Researcher: The target is a plasmid stabilization system protein from Planctomycetota, and the binder is an antibody Fv directed at a mostly helical site on it.

Target sequence: MKRNAGNVQLLLTDRALADLAEIRTYTAANFGKRQSEKYLDDLESALARIKEQPDLLRHEAQFSATLQFYRVNRHLVVCDRSELAIYVLTVIHGNRDIPSRLNELAPSLADEVEILRGKL

Starting Fv: VH: QVQLVQSGAEVKKPGASVKVSCKAFGYFFRLYYIHWVRQAPGQGLEWVGWIFPFLGETRYAQKFQGRVTMTRDTSISTAYMELSRLRSDDTAVYYCARQYNQYYLYLDSWGQGTMVTVSS VL: DIQMTQSPSSVSASVGDRVTIACQASQYISNFLNWYQQRPGKAPQLLIYKASTLQSGVPSRFSGSGSGTDFTLTINSLQPEDFATYYCQQDKTNTLTFGGGTKLEIK

How do they meet?

Modeller: Every structure and binding outcome here is a computed prediction, with no experimental measurement behind it. HC and LC mark the antibody's heavy and light chains, each numbered sequentially, and residues without either label are the target's. The HC CDR1 and CDR2 loops cover a hydrophobic patch around L20 and L47, bordered by acidic E37, D41 and E44. HC CDR3 reaches D14, I115 and K119. Each trial is compared with the parent sequence, the best design so far.

Researcher: Is the HC Y103W variant a tighter or a looser binder?

Modeller: Neither; predicted affinity about matches the parent sequence, which stays. In CDR3, tyrosine hydrogen-bonds to E112 and the D14 backbone and rests against I115 and L116. Tryptophan also bonds to D14 and E112 and keeps I115. It loses L116, while HC Q102 gains a backbone bond to D14, so the exchange seems even.

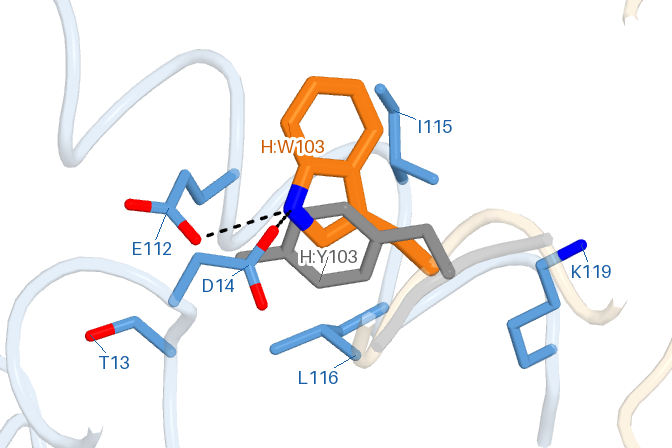
HC Y103W near D14, E112, I115 and L116, with the old side chain gray, the new one orange and target residues blue. In every panel, a dashed line is a polar contact in that particular model; the text goes by what most predictions agree on, which may be fewer bonds.

Researcher: HC R59M: good idea or bad idea for binding?

Modeller: Neither, really. Modelled binding holds steady, and the replacement is not kept. This CDR2 arginine only grazes Q9, and methionine finds no lasting contact, so little appears to be at stake.

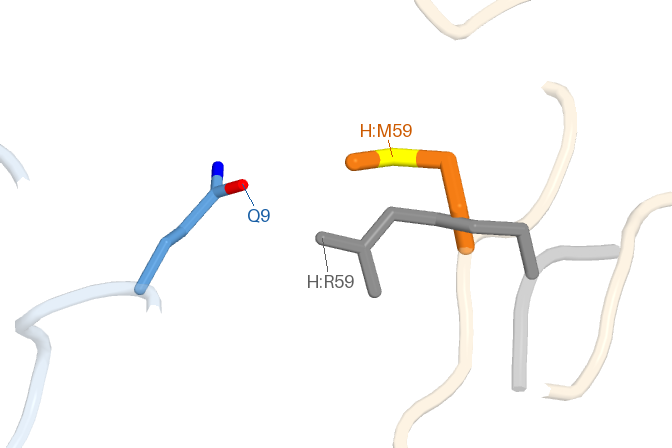
HC R59M beside target Q9.

Researcher: Tell me what HC F54H does to affinity.

Modeller: It lowers predicted affinity sharply. The CDR2 phenylalanine nestles among L12, L20, L43, E44 and L47. Histidine is smaller and more polar, and probably suits that leucine-rich patch poorly. The variant cannot be placed reliably on the target, so its contacts are unknown.

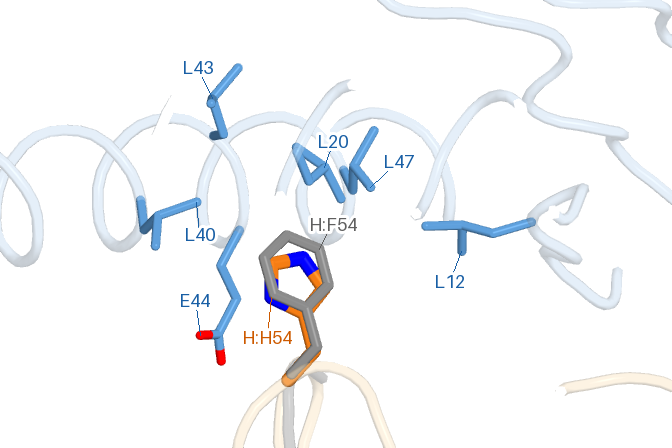
HC F54H laid onto the earlier design's pose, among L12, L20, L43, E44 and L47.

Researcher: Is HC R30K/F52S favourable or unfavourable for binding?

Modeller: Strongly unfavourable, as computed. In CDR1, HC R30 forms salt bridges with E37, D41 and E44 and leans on L40. Lysine, lacking arginine's broad charged group, keeps only the D41 and E44 bridges. In CDR2, serine removes the faint touch of HC F52 on L17, and HC F54 also loses L43. Either replacement, or both, could be responsible.

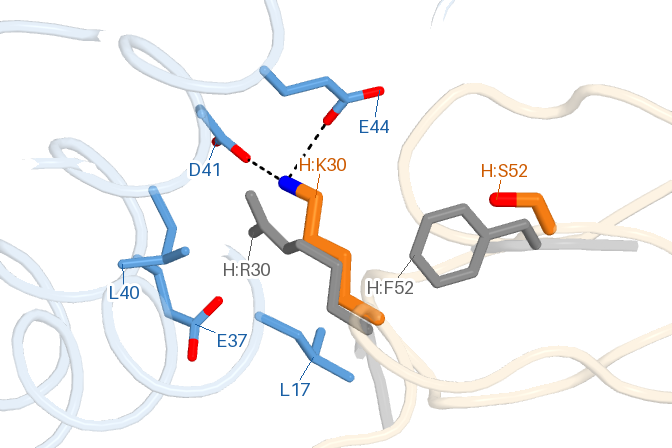
HC R30K/F52S with target L17, E37, L40, D41 and E44.

Researcher: Does HC F54K bind more tightly or more loosely than the parent sequence?

Modeller: Far more loosely, by prediction, and with no dependable binding geometry. Although E44 is nearby, lysine would bring a charge among the leucines that phenylalanine covers. Together with histidine, this suggests the patch needs a large nonpolar partner. HC F54 stays.

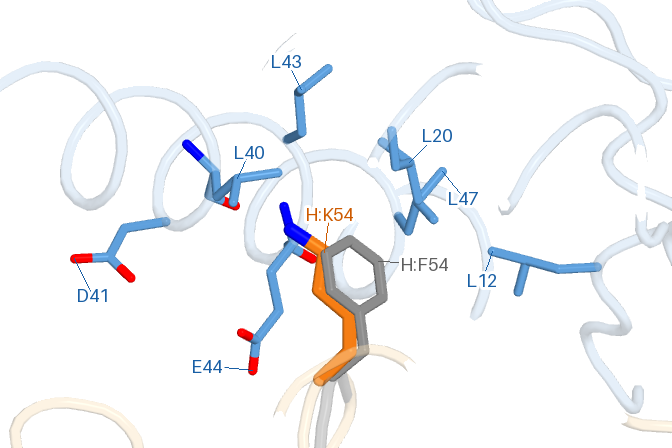
HC F54K laid onto the earlier design's pose, near L20, D41, E44 and L47.

Researcher: Is HC Y103S a good or a bad idea?

Modeller: A good idea: predicted affinity rises. Serine gives up tyrosine's hydrogen bonds to D14 and E112 and its L116 contact, but keeps I115 and the backbone bond to K119. Its neighbours gain: HC N101 hydrogen-bonds to D14, HC Q102 does so through its backbone, and HC Y104 meets I115. A small residue may let the loop settle in a way that neither tyrosine nor tryptophan allows. This becomes the parent sequence.

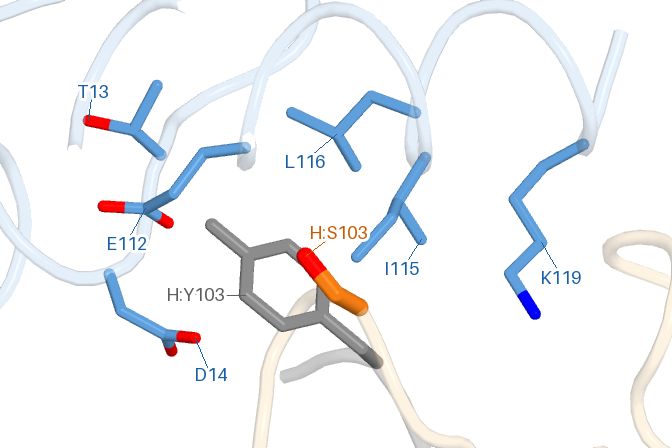
HC Y103S with target D14, E112, I115, L116 and K119.

Researcher: What does HC F28S/Q102W do to affinity?

Modeller: It lowers computed affinity greatly. In CDR1, HC F28 lies against R24 and L40, whereas serine merely brushes R24. In CDR3, tryptophan contacts L11, L12 and L17 and keeps the backbone bond to D14, but loses glutamine's hydrogen bond to the L12 backbone and its packing against T13 and D14. The cost cannot be assigned to one replacement, and both are dropped.

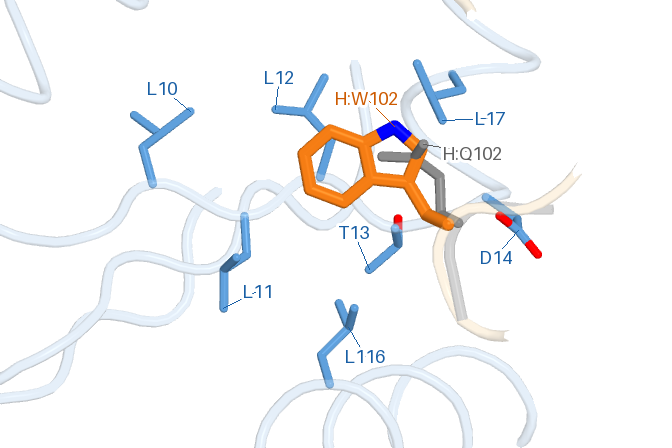
HC Q102W with target L11, L12, T13, D14 and L17.

Researcher: State whether HC F28T/N101S is favourable or unfavourable.

Modeller: Favourable, in the prediction. Threonine keeps R24 but releases L40, and serine preserves asparagine's hydrogen bond from CDR3 to D14. The gains lie elsewhere: HC R30 bonds to the E37 backbone, HC Y32 meets L17, and HC S103 reaches L116. Smaller side chains may let the loops sit closer, though neither replacement is tested alone. Both join the parent sequence.

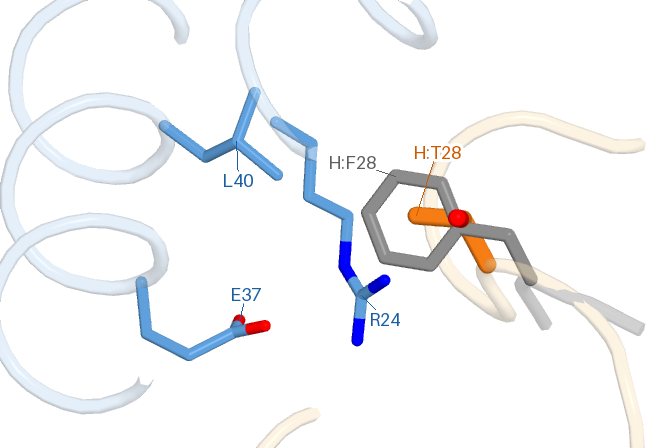
HC F28T with target R24, E37 and L40.

Researcher: Is the variant with HC L107F/LC K92R tighter or looser?

Modeller: Neither; expected affinity is about the same. HC position 107, in CDR3, has no stable target contact with either side chain. In LC CDR3, lysine skims G118 and K119, while arginine hydrogen-bonds to the G118 backbone. HC T28 also gains a bond to R24. The contacts do not explain why these additions bring no benefit, and the parent sequence stays.

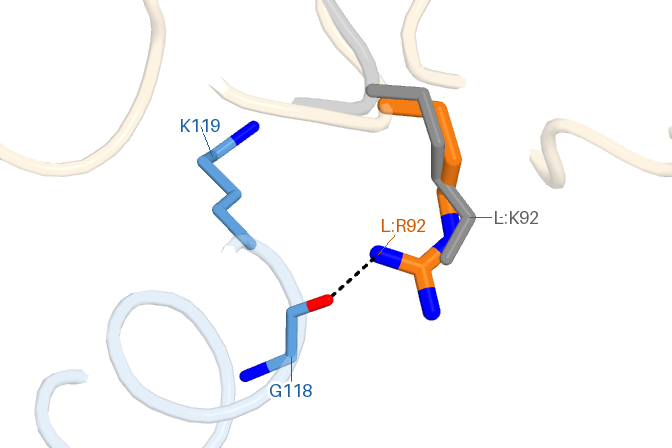
LC K92R beside target G118 and K119.

Researcher: HC L105M: good idea or bad?

Modeller: Neither; modelled binding holds steady. Both hydrophobic side chains lie against K119 from CDR3, so methionine seems an adequate substitute, although LC F32 loses its own K119 contact. Leucine is retained.

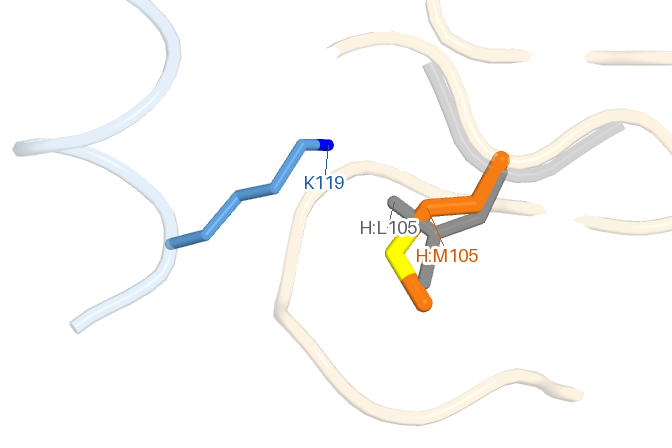
HC L105M beside target K119.

Researcher: Tell me what HC E57T does to affinity.

Modeller: It leaves predicted affinity essentially unchanged. The CDR2 glutamate just reaches L10, and threonine just reaches K51. Trading one marginal contact for another apparently matters little, and glutamate stays.

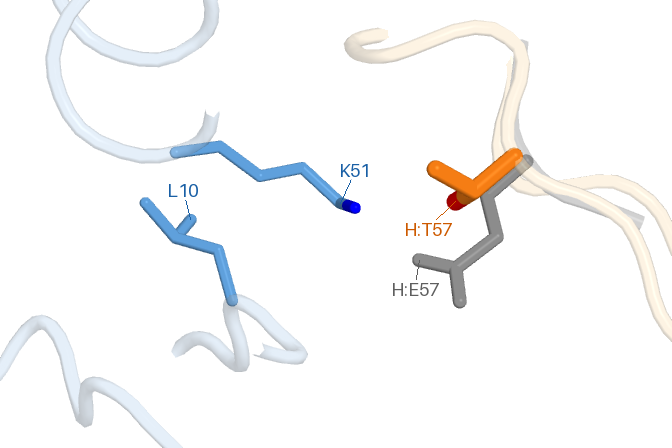
HC E57T with target L10 and K51.

Researcher: Is LC K92Y favourable or unfavourable?

Modeller: Neither; it is computed to be neutral and is not kept. Lysine lightly touches G118 and K119, and tyrosine only grazes K119. Given the earlier trial containing arginine here, this looks like a tolerant position at the rim.

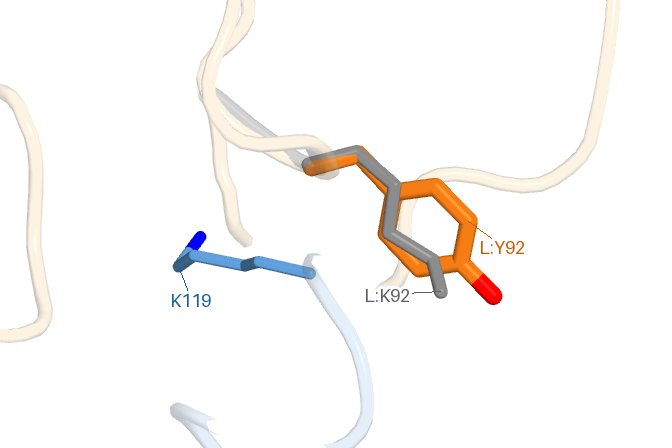
LC K92Y beside target K119.

Researcher: Relative to the parent sequence, is HC S101R tighter or looser?

Modeller: Neither; predicted affinity is comparable. Serine's hydrogen bond to D14 gives way to a salt bridge and packing with the same residue. The cost of ordering and desolvating a long, charged side chain may offset the attraction. Serine remains.

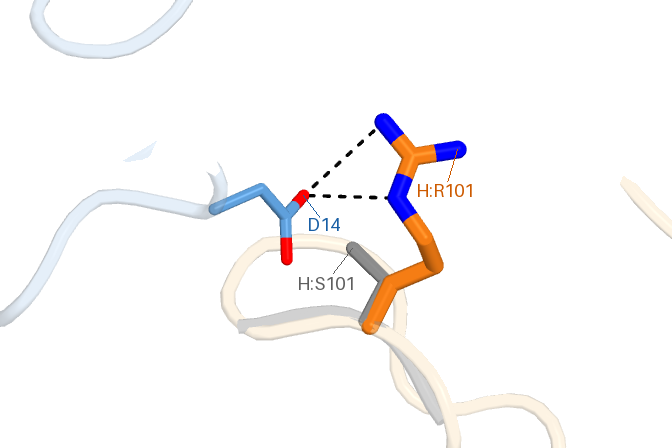
HC S101R beside target D14.

Researcher: Is HC L55R/R59Q a good or a bad idea for binding?

Modeller: A bad idea; modelled binding drops. In CDR2, HC L55 sits against L47 and A48. Arginine contacts L10 and L47 but brings its positive charge near K51, and HC R30 loses its bond to the E37 backbone. HC position 59 has no lasting contact before or after, and tolerates methionine in an earlier trial. Repulsion from K51 is therefore a plausible cause, though the replacements are not separated.

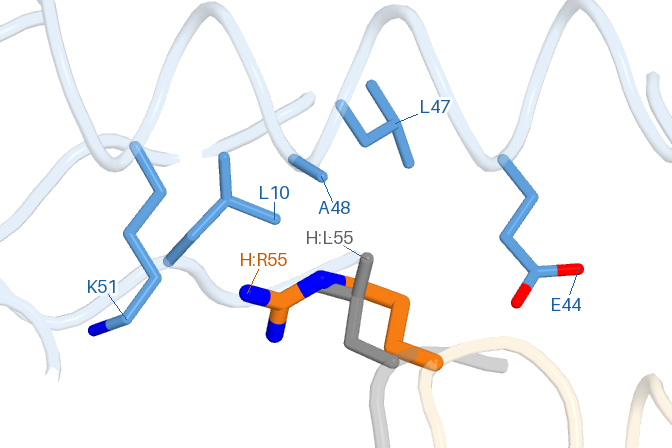
HC L55R with target L10, L47, A48 and K51.

Researcher: Which design comes out best overall?

Modeller: The one carrying HC F28T/N101S/Y103S, with LC unchanged. It is predicted to bind far better than the start, and its interface is modelled with confidence.

Final Fv: VH: QVQLVQSGAEVKKPGASVKVSCKAFGYTFRLYYIHWVRQAPGQGLEWVGWIFPFLGETRYAQKFQGRVTMTRDTSISTAYMELSRLRSDDTAVYYCARQYSQSYLYLDSWGQGTMVTVSS VL: DIQMTQSPSSVSASVGDRVTIACQASQYISNFLNWYQQRPGKAPQLLIYKASTLQSGVPSRFSGSGSGTDFTLTINSLQPEDFATYYCQQDKTNTLTFGGGTKLEIK

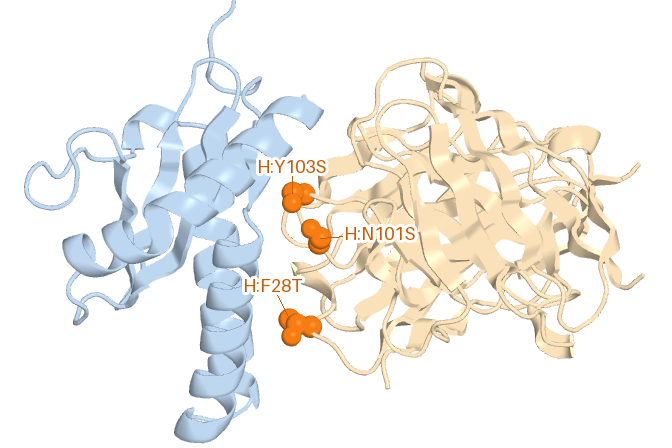
The final complex, with the target pale blue, the binder pale orange and the HC F28T/N101S/Y103S side chains as orange spheres.

Researcher: What does this target want from a binder?

Modeller: The predictions favour nonpolar cover for its leucine-rich face: phenylalanine at HC 54 against L20 and L47, supported by HC L31, HC Y32, HC F52 and HC L55. Along the acidic border they favour arginine, with HC R30 bridging E37, D41 and E44, and framework HC R72 also pairing with E44. Threonine at HC 28 suffices against R24.

In HC CDR3, they favour a small residue at 103 against I115 and L116, a hydrogen-bond donor at 101 for D14, and keeping glutamine at 102. HC Y104, HC L105, LC F32 and the LC D91 backbone complete the contacts around I115 and K119.

They argue against polar or charged residues at HC 54 and, less certainly, positive charge near K51. The pairs HC R30K/F52S and HC F28S/Q102W are also best avoided. An extra hydrogen bond or salt bridge does not necessarily raise predicted affinity; here, the gains accompany smaller side chains whose neighbours engage the target more fully.